Nanobody design against a DUF2442 domain-containing protein from Pedobacter

The starting design is a 122-residue nanobody whose three binding loops, CDR1, CDR2 and CDR3, all rest on the target, a DUF2442 domain-containing protein from Pedobacter. Every structure and binding outcome here comes from a prediction model, not from measurement.

Target sequence: MGKIEEPWEPFDIQVLIEGKWERLLVIPDREEPKYELFDQQTSVGLVWPEKTAQGKVWCAEGLIAKALVDQAGEQIDQYYLNKPE

Starting nanobody: QVQLQESGGGLVQAGGSLRLSCAASGTTSFIYRMGWYRQAPGKEREFVATIYMSGSPRYADSVKGRFTISRDNAKNTVYLQMNSLKPEDTAVYYCAVDAIDLGPRRRPTDYWGQGTQVTVSS

Structure prediction before any mutation:
């Protein structure tokens, strides 16, 4: 199954918060497509994709604004699209 | 290295309660996820509950509504409150944590305790 075969390595994303670019650490879950976001060592929230009739959407839990959720989801998707083979 | 010490197991009558604790020590690694697994005799180890650093919990369907996971980030300690216990909850319960070395090679590593026995009599 795919959830154990891929490396679950942490990575960085860049997000725009109040006009300033911030670097967040993303730590993938080992079993589900869920990602915890950290500003340094402080958890910002948990985000994950879900499929809907209108396509993929990004959901969140924690104290994280919807605009940040959408940015983080896009950056996570871009990370995996750009990941070297 | 991370060292894990579980406590709180024992023998309890069905319908009773137990609280498990697991303290993590001995590292400068970043412990970001903590959880509990269990293994009954003759069965494979199974997921019970996990908790993210944010405090968000996740539970196996078989324990939802009966078990509550929590953590104290200042103490690097995770707890499992087990209520309405059933004989099928009998197992060795293992604490597990996921940690990351925040150096140049941010390598994820999991650590496991030695387990604590929970026995639920009918």
């Amino acid at each position: 199954m795919g959830k154990i075969e891929e490396p679950w390595e942490p990575f960085d994303i860049q997000v725009l918060i109040e006009g300033k670019w911030e670097r967040l650490l993303v730590i993938p879950d080992r079993e589900e497509p869920k990602y915890e976001l950290f500003d340094q060592q402080t958890s910002v929230g948990l985000v994950w994709p879900e499929k809907t009739a209108q396509g993929k959407v990004w959901c969140a839990e924690g104290l994280i604004a919807k605009a940040l959720v959408d940015q983080a989801g896009e950056q996570i998707d871009q990370y995996y699209l750009n990941k070297p083979e | 290295q991370v060292q894990l010490q579980e406590s709180g197991g024992g023998l309890v009558q069905a319908g009773g309660s137990l609280r498990l604790s697991c303290a993590a020590s001995g590292t400068t690694s970043f412990i970001y996820r903590m959880g509990w697994y269990r293994q009954a005799p003759g069965k494979e180890r199974e997921f019970v509950a996990t908790i993210y650093m944010s405090g968000s919990p996740r539970y196996a369907d078989s324990v939802k509504g009966r078990f509550t996971i929590s953590r104290d980030n200042a103490k690097n300690t995770v707890y499992l409150q087990m209520n309405s216990l059933k004989p099928e909850d009998t197992a060795v319960y293992y604490c597990a944590v996921d940690a990351i070395d925040l150096g140049p090679r941010r390598r994820p590593t999991d650590y496991w305790g030695q387990g604590t026995q929970v026995t639920v009599s009918s």

Numbering is sequential along each chain, without an antibody scheme, and residues belong to the nanobody unless marked as the target's. In CDR1, F30 and Y32 lie against target F38, Q41 and I27, while R33 pairs with target D29. CDR2 meets target D29, E31, E32, E36, F38, L46 and E61. CDR3 forms salt bridges with target R30 and D12 and touches target P10 and Q41. Each step is compared with the incumbent, the best design so far.

Step 1. Problem: In CDR2, Y52 hydrogen-bonds to target D29 and rests on target D29 and L46. R105 in CDR3 has no lasting contact. What follows from Y to H at position 52 with R to G at position 105? Solution: The pair ranks worse, and the model cannot place the nanobody reliably. Histidine may be too short to substitute for tyrosine, or glycine may loosen CDR3.

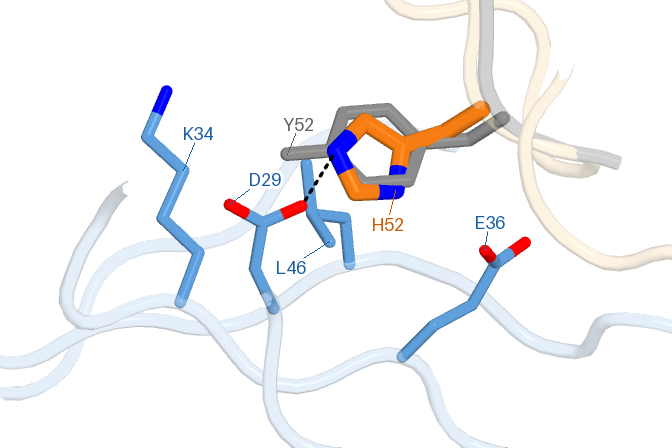
Y to H at position 52 near target D29, K34, E36 and L46, with the old side chain gray, the new one orange and target residues blue. These views use one predicted model apiece and draw its polar contacts as dashes; the text goes by what most predictions agree on, which may be fewer bonds.

Step 2. Problem: S29 in CDR1 makes no consistent contact with the target. Does S to Y at position 29 matter? Solution: The ranking is about level, and the incumbent stays. Tyrosine finds no steady partner either, so its ring probably adds nothing to the interface.

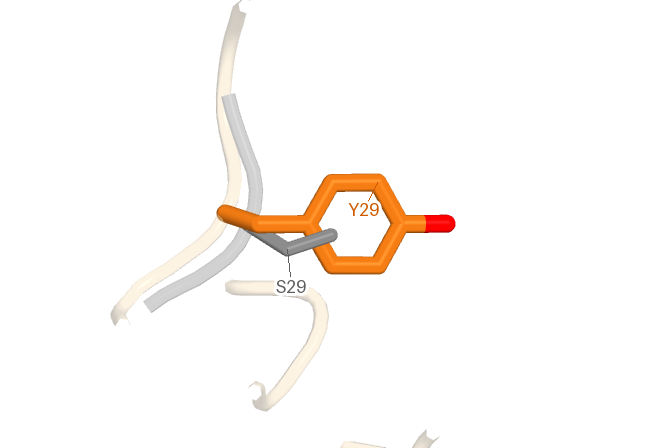
S to Y at position 29, with no target residue near enough to draw.

Step 3. Problem: M53 in CDR2 lies against target F38 and has a backbone hydrogen bond to target E36. How does M to Y at position 53 fare? Solution: It comes out roughly even in the prediction and is not kept. Tyrosine retains these contacts, and small additions appear elsewhere, including a hydrogen bond from Y37 to target E31. An aromatic ring seems to offer no advantage here.

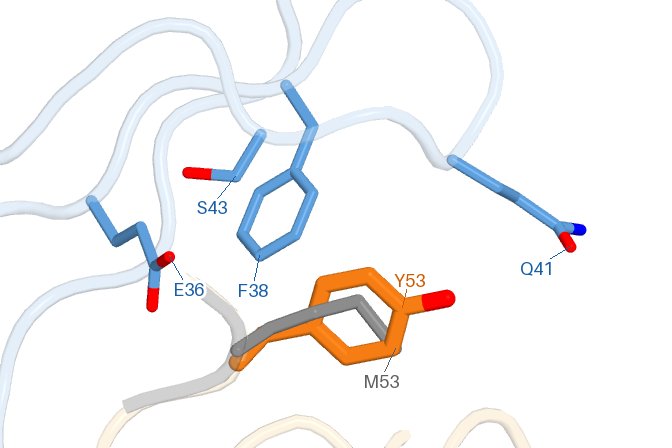
M to Y at position 53, near target E36, F38, Q41 and S43.

Step 4. Problem: With M53 still against target F38 and bonded to target E36, what does M to A at position 53 do? Solution: The design ranks better and becomes the incumbent. Alanine keeps the same contacts, while R33 and Y37 engage target E31 and D110 forms a salt bridge with target R30. A backbone bond needs no long side chain, and a methyl group may let the loops settle more favorably.

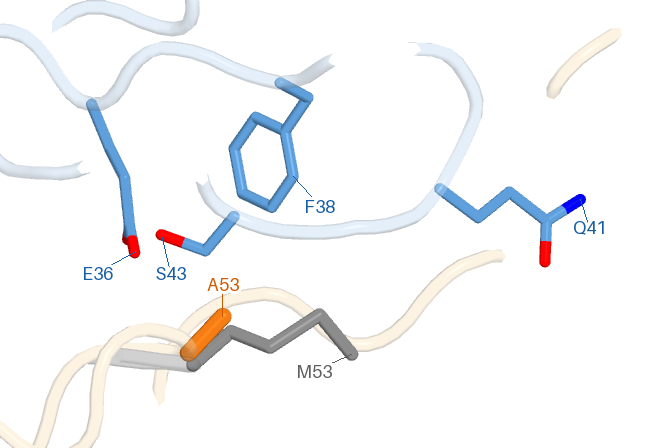
M to A at position 53, beside target E36 and F38.

Step 5. Problem: Y52 now rests on target D29 and L46, beside several acidic target residues. What is the effect of Y to R at position 52? Solution: The variant is expected to be a weaker binder. Arginine forms salt bridges with target D29 and E32, but R58 loses target E32, Y37 loses target E31, and the backbone bond between A53 and target E36 disappears. The new charge seems to displace existing interactions.

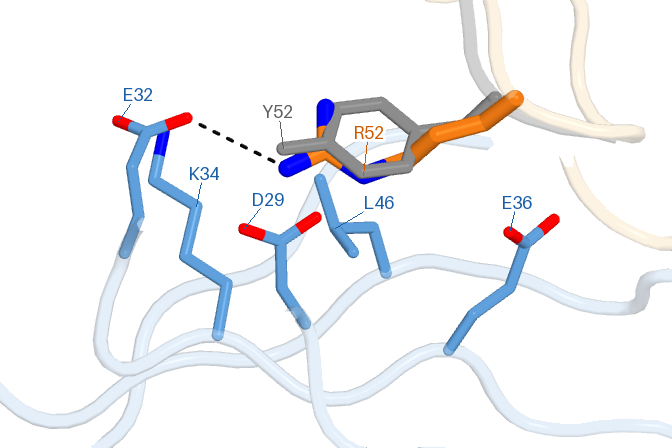
Y to R at position 52, among target D29, E32, K34, E36 and L46.

Step 6. Problem: In CDR2, S54 has a backbone hydrogen bond to target E36, and R58 forms salt bridges with target E31 and E32, also lying against the latter. What about S to A at position 54 with R to K at position 58? Solution: Together they come out behind in the prediction. The backbone bond and these salt bridges survive, but the packing on target E32 goes, as do the links from R33 and Y37 to target E31 and from D98 to target R30. Either replacement could be responsible.

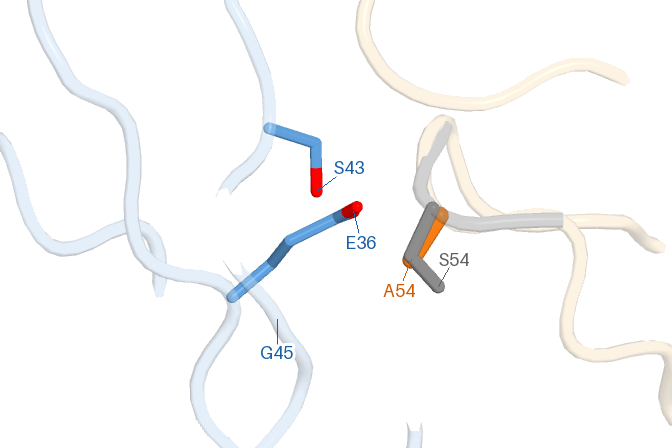
S to A at position 54, near target E36, S43 and G45.

Step 7. Problem: R58 pairs with target E31 and E32. How does R to N at position 58, a shorter and neutral side chain, compare? Solution: It is predicted to destabilize the complex. Asparagine holds no steady contact, and a new one between Y32 and target W8 does not compensate. This acidic loop probably calls for reach and positive charge.

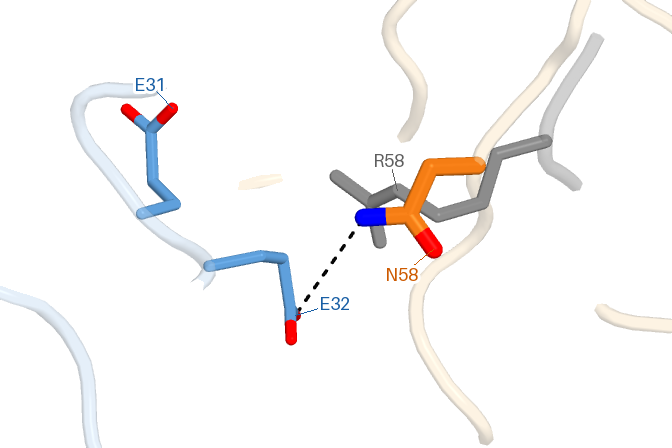
R to N at position 58, facing target E31 and E32.

Step 8. Problem: What happens with R to G at position 58, which removes the side chain paired with target E31 and E32? Solution: The design ranks worse. Glycine finds no partner, and R33 also lets go of target E31, F30 of target I27, and L102 of target Q41. Losing this anchor may loosen all three loops.

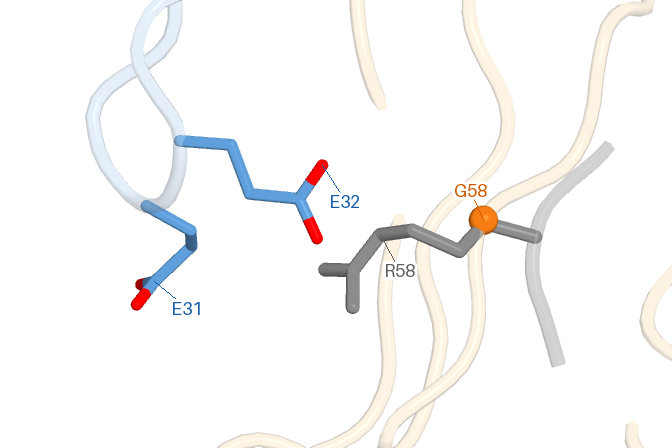
R to G at position 58, opposite target E31 and E32.

Step 9. Problem: R106 in CDR3 forms a salt bridge with D12, on a target strand. What does R to F at position 106 bring? Solution: A much weaker binder is expected. Phenylalanine lies against target L25 instead, and D110 no longer presses on target R30. The hydrophobic contact is apparently a poor exchange for the charge pair.

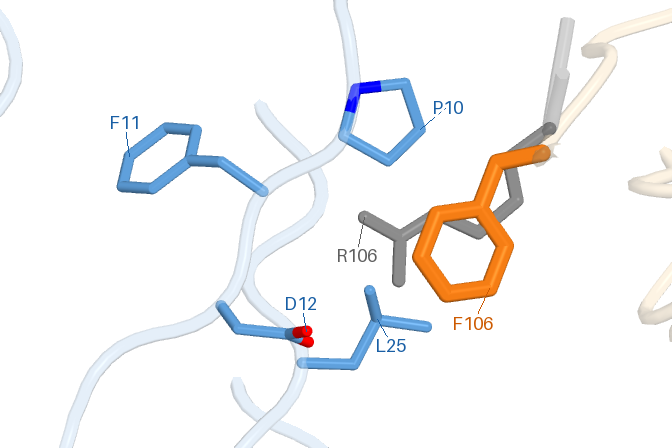
R to F at position 106, near target P10, F11, D12 and L25.

Step 10. Problem: F30 in CDR1 covers target I27, F38 and Q41. How does F to L at position 30 rank? Solution: It ranks worse. Leucine keeps target F38 and Q41 but misses target I27. In this incumbent, the ring's extra reach across the hydrophobic patch probably helps.

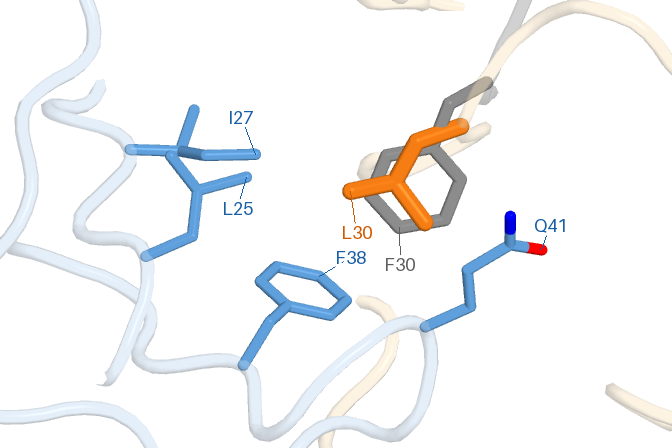
F to L at position 30, by target L25, I27, F38 and Q41.

Step 11. Problem: S56 in CDR2 hydrogen-bonds to target E61, and R107 in CDR3 has no regular partner. What comes of S to T at position 56 with R to K at position 107? Solution: The prediction hardly moves, so neither is kept. Threonine touches target E61 without the hydrogen bond, lysine stays free, and Y32 gains a hydrogen bond to target W8. Small losses and gains may cancel.

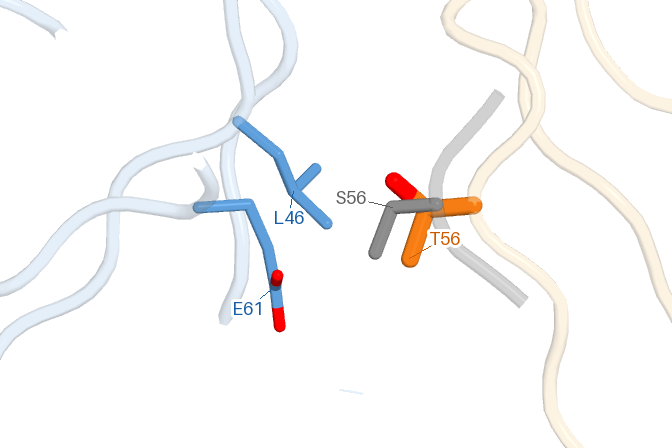
S to T at position 56, near target L46 and E61.

Step 12. Problem: R58 pairs with target E31 and E32, while R107 is unengaged. What results from R to A at position 58 with R to I at position 107? Solution: The design comes out far behind in the prediction. Neither new residue holds the target, the nanobody shifts, and contacts with target I27, R30 and E31 are lost elsewhere. Removing the charge at 58 is a likely cause, given steps 7 and 8, though isoleucine may contribute.

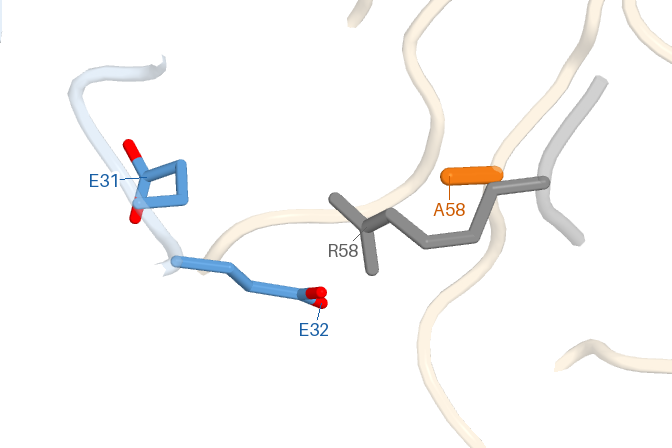
R to A at position 58, with target E31 and E32.

Step 13. Problem: D98 in CDR3 forms a salt bridge with target R30. Does D to E at position 98, one carbon longer, make a difference? Solution: It is predicted to stabilize the complex and joins A53 in the incumbent. Yet glutamate only grazes target R30, Y37 loses its bond to target E31, and D110 stops pressing on target R30. The contacts do not explain the gain.

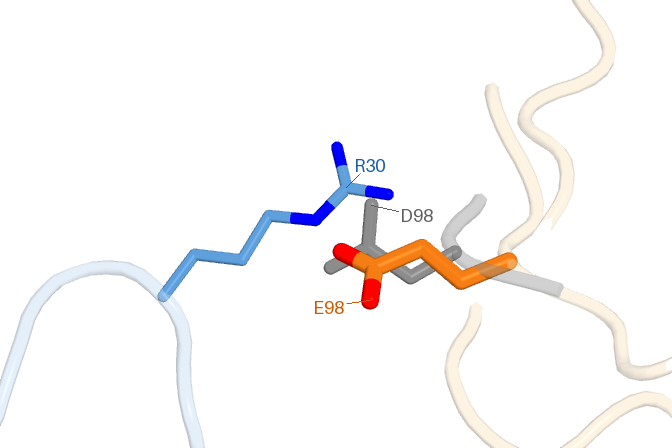
D to E at position 98, beside target R30.

Step 14. Problem: S54 has a backbone bond to target E36, and S56 a hydrogen bond to target E61. What about S to G at both positions 54 and 56? Solution: The design ranks far worse, with no dependable placement on the target. Two glycines may leave CDR2 too flexible, and position 56 loses its hydroxyl, but their effects cannot be separated here.

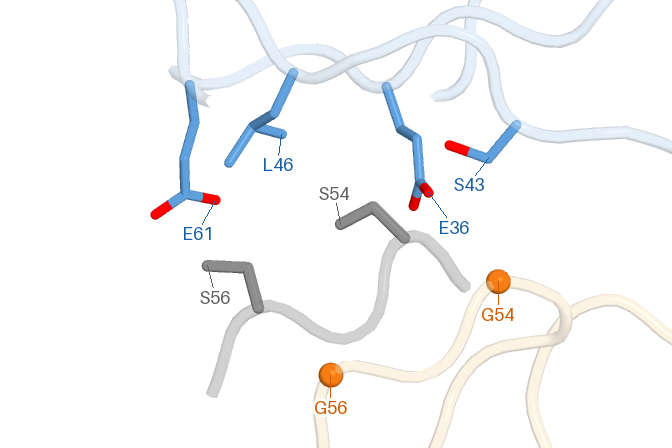
S to G at positions 54 and 56, near target E36, S43, L46 and E61.

Step 15. Problem: F30 now touches target F38 and Q41, and R58 still pairs with target E31 and E32. How does F to T at position 30 with R to H at position 58 fare? Solution: The pair is predicted to destabilize the complex greatly. Threonine keeps only target F38, histidine has no steady partner, and P108 leaves target P10, though Y32 and I100 reach target W8. The lost salt bridges probably matter, and the smaller residue at 30 may too.

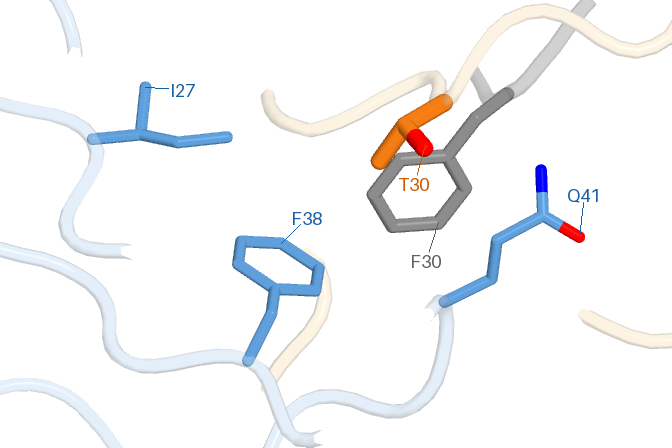
F to T at position 30, near target I27, F38 and Q41.

Step 16. Problem: With E98 in place, Y52 hydrogen-bonds to target D29 and rests on target D29 and L46. What does Y to R at position 52 do in this setting? Solution: It ranks far worse. Arginine again pairs with target D29 and E32, A53 again loses its backbone bond to target E36, and P108 leaves target P10. The repeat suggests that arginine disturbs the seating of CDR2.

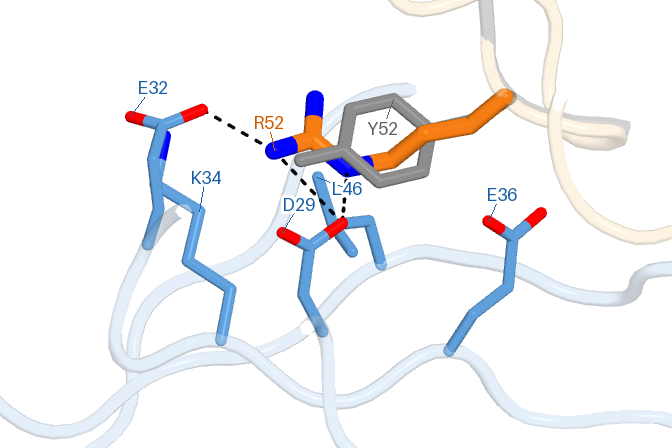
Y to R at position 52, surrounded by target D29, E32, K34, E36 and L46.

Step 17. Problem: In this incumbent, F30 touches target F38 and Q41. What is the effect of F to L at position 30 now? Solution: The two rank about equally, and F30 stays. Leucine keeps the same partners, with some contacts rearranged elsewhere. Unlike in step 10, there is no contact with target I27 to lose, which may explain the difference.

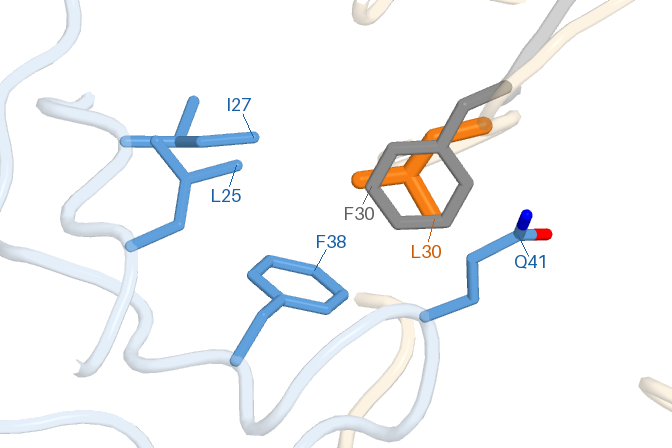
F to L at position 30, alongside target L25, I27, F38 and Q41.

Step 18. Problem: S54 has its backbone bond to target E36, and E98 brushes target R30. What follows from S to G at position 54 with E to V at position 98? Solution: A weaker binder is expected. The backbone bond persists and valine still brushes target R30, so the contacts reveal little. Extra flexibility in CDR2 or the loss of negative charge near target R30 could account for it.

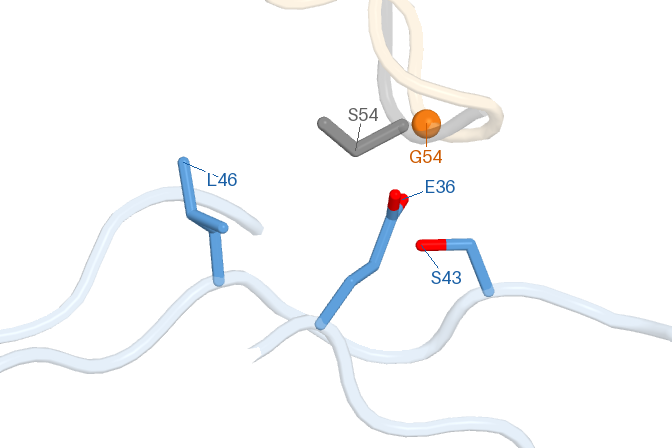
S to G at position 54, near target E36, S43 and L46.

Step 19. Problem: R58 pairs with target E31 and E32, and L102 in CDR3 touches target Q41. How does R to K at position 58 with L to S at position 102 compare? Solution: The pair comes out ahead in the prediction, and both enter the incumbent. Lysine bridges to target D29 and E32, while serine has no steady contact. Y52 now lies against target K34 and E36 in place of D29, and E98 settles against target R30. Lysine preserves the positive charge, but it also appears in the lower-ranked step 6, so neither replacement can be credited alone.

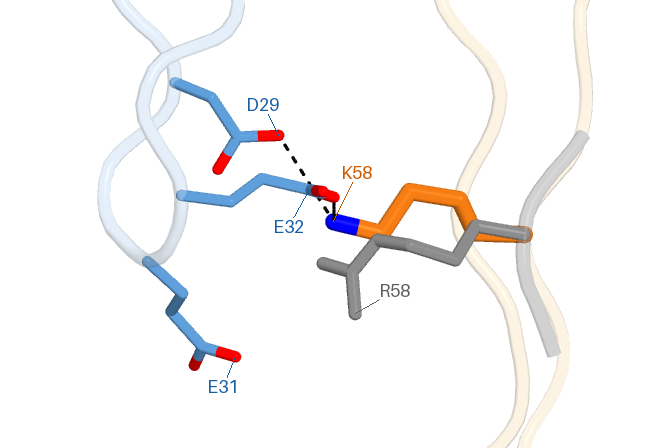
R to K at position 58, near target D29, E31 and E32.

The best design overall carries A53, K58, E98 and S102. It ranks far better than the start, and its interface is predicted with confidence.

Final nanobody: QVQLQESGGGLVQAGGSLRLSCAASGTTSFIYRMGWYRQAPGKEREFVATIYASGSPKYADSVKGRFTISRDNAKNTVYLQMNSLKPEDTAVYYCAVEAIDSGPRRRPTDYWGQGTQVTVSS

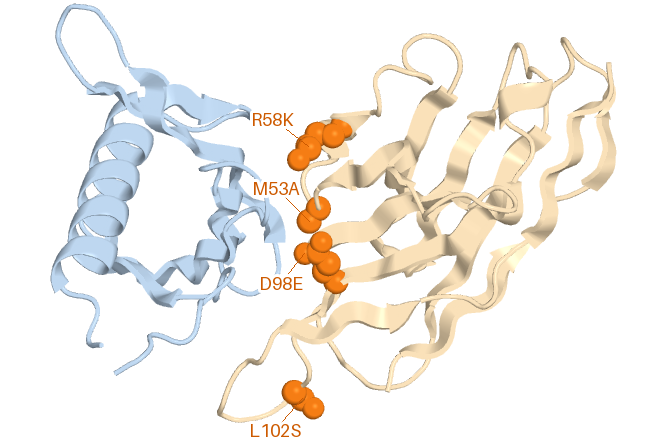
The whole final complex, with the target pale blue, the nanobody pale orange and side chains that differ from the start as orange spheres.

Against this target, the predictions favor matched charges: a long, positive side chain at 58 for the acidic loop of target D29, E31 and E32, and arginine at 106 for target D12. R33 also pairs with target D29, and E98 and D110 with target R30, with glutamate preferred to aspartate at 98.

In CDR2, they favor tyrosine at 52, bonded to target D29 and resting on target L46, and a small alanine at 53. Serines remain at 54 and 56, and the backbone at 53 and 54 holds target E36. Position 30 suits a large hydrophobic residue against target F38, with phenylalanine the safer choice. Y32 covers target I27 and F38, and I100 and P108 rest on target P10, though these three are never varied.

The predictions argue against short or neutral residues at 58, phenylalanine at 106, and glycines at 54 and 56 together. They also disfavor arginine at 52, whose new salt bridges come with the loss of a backbone hydrogen bond to target E36.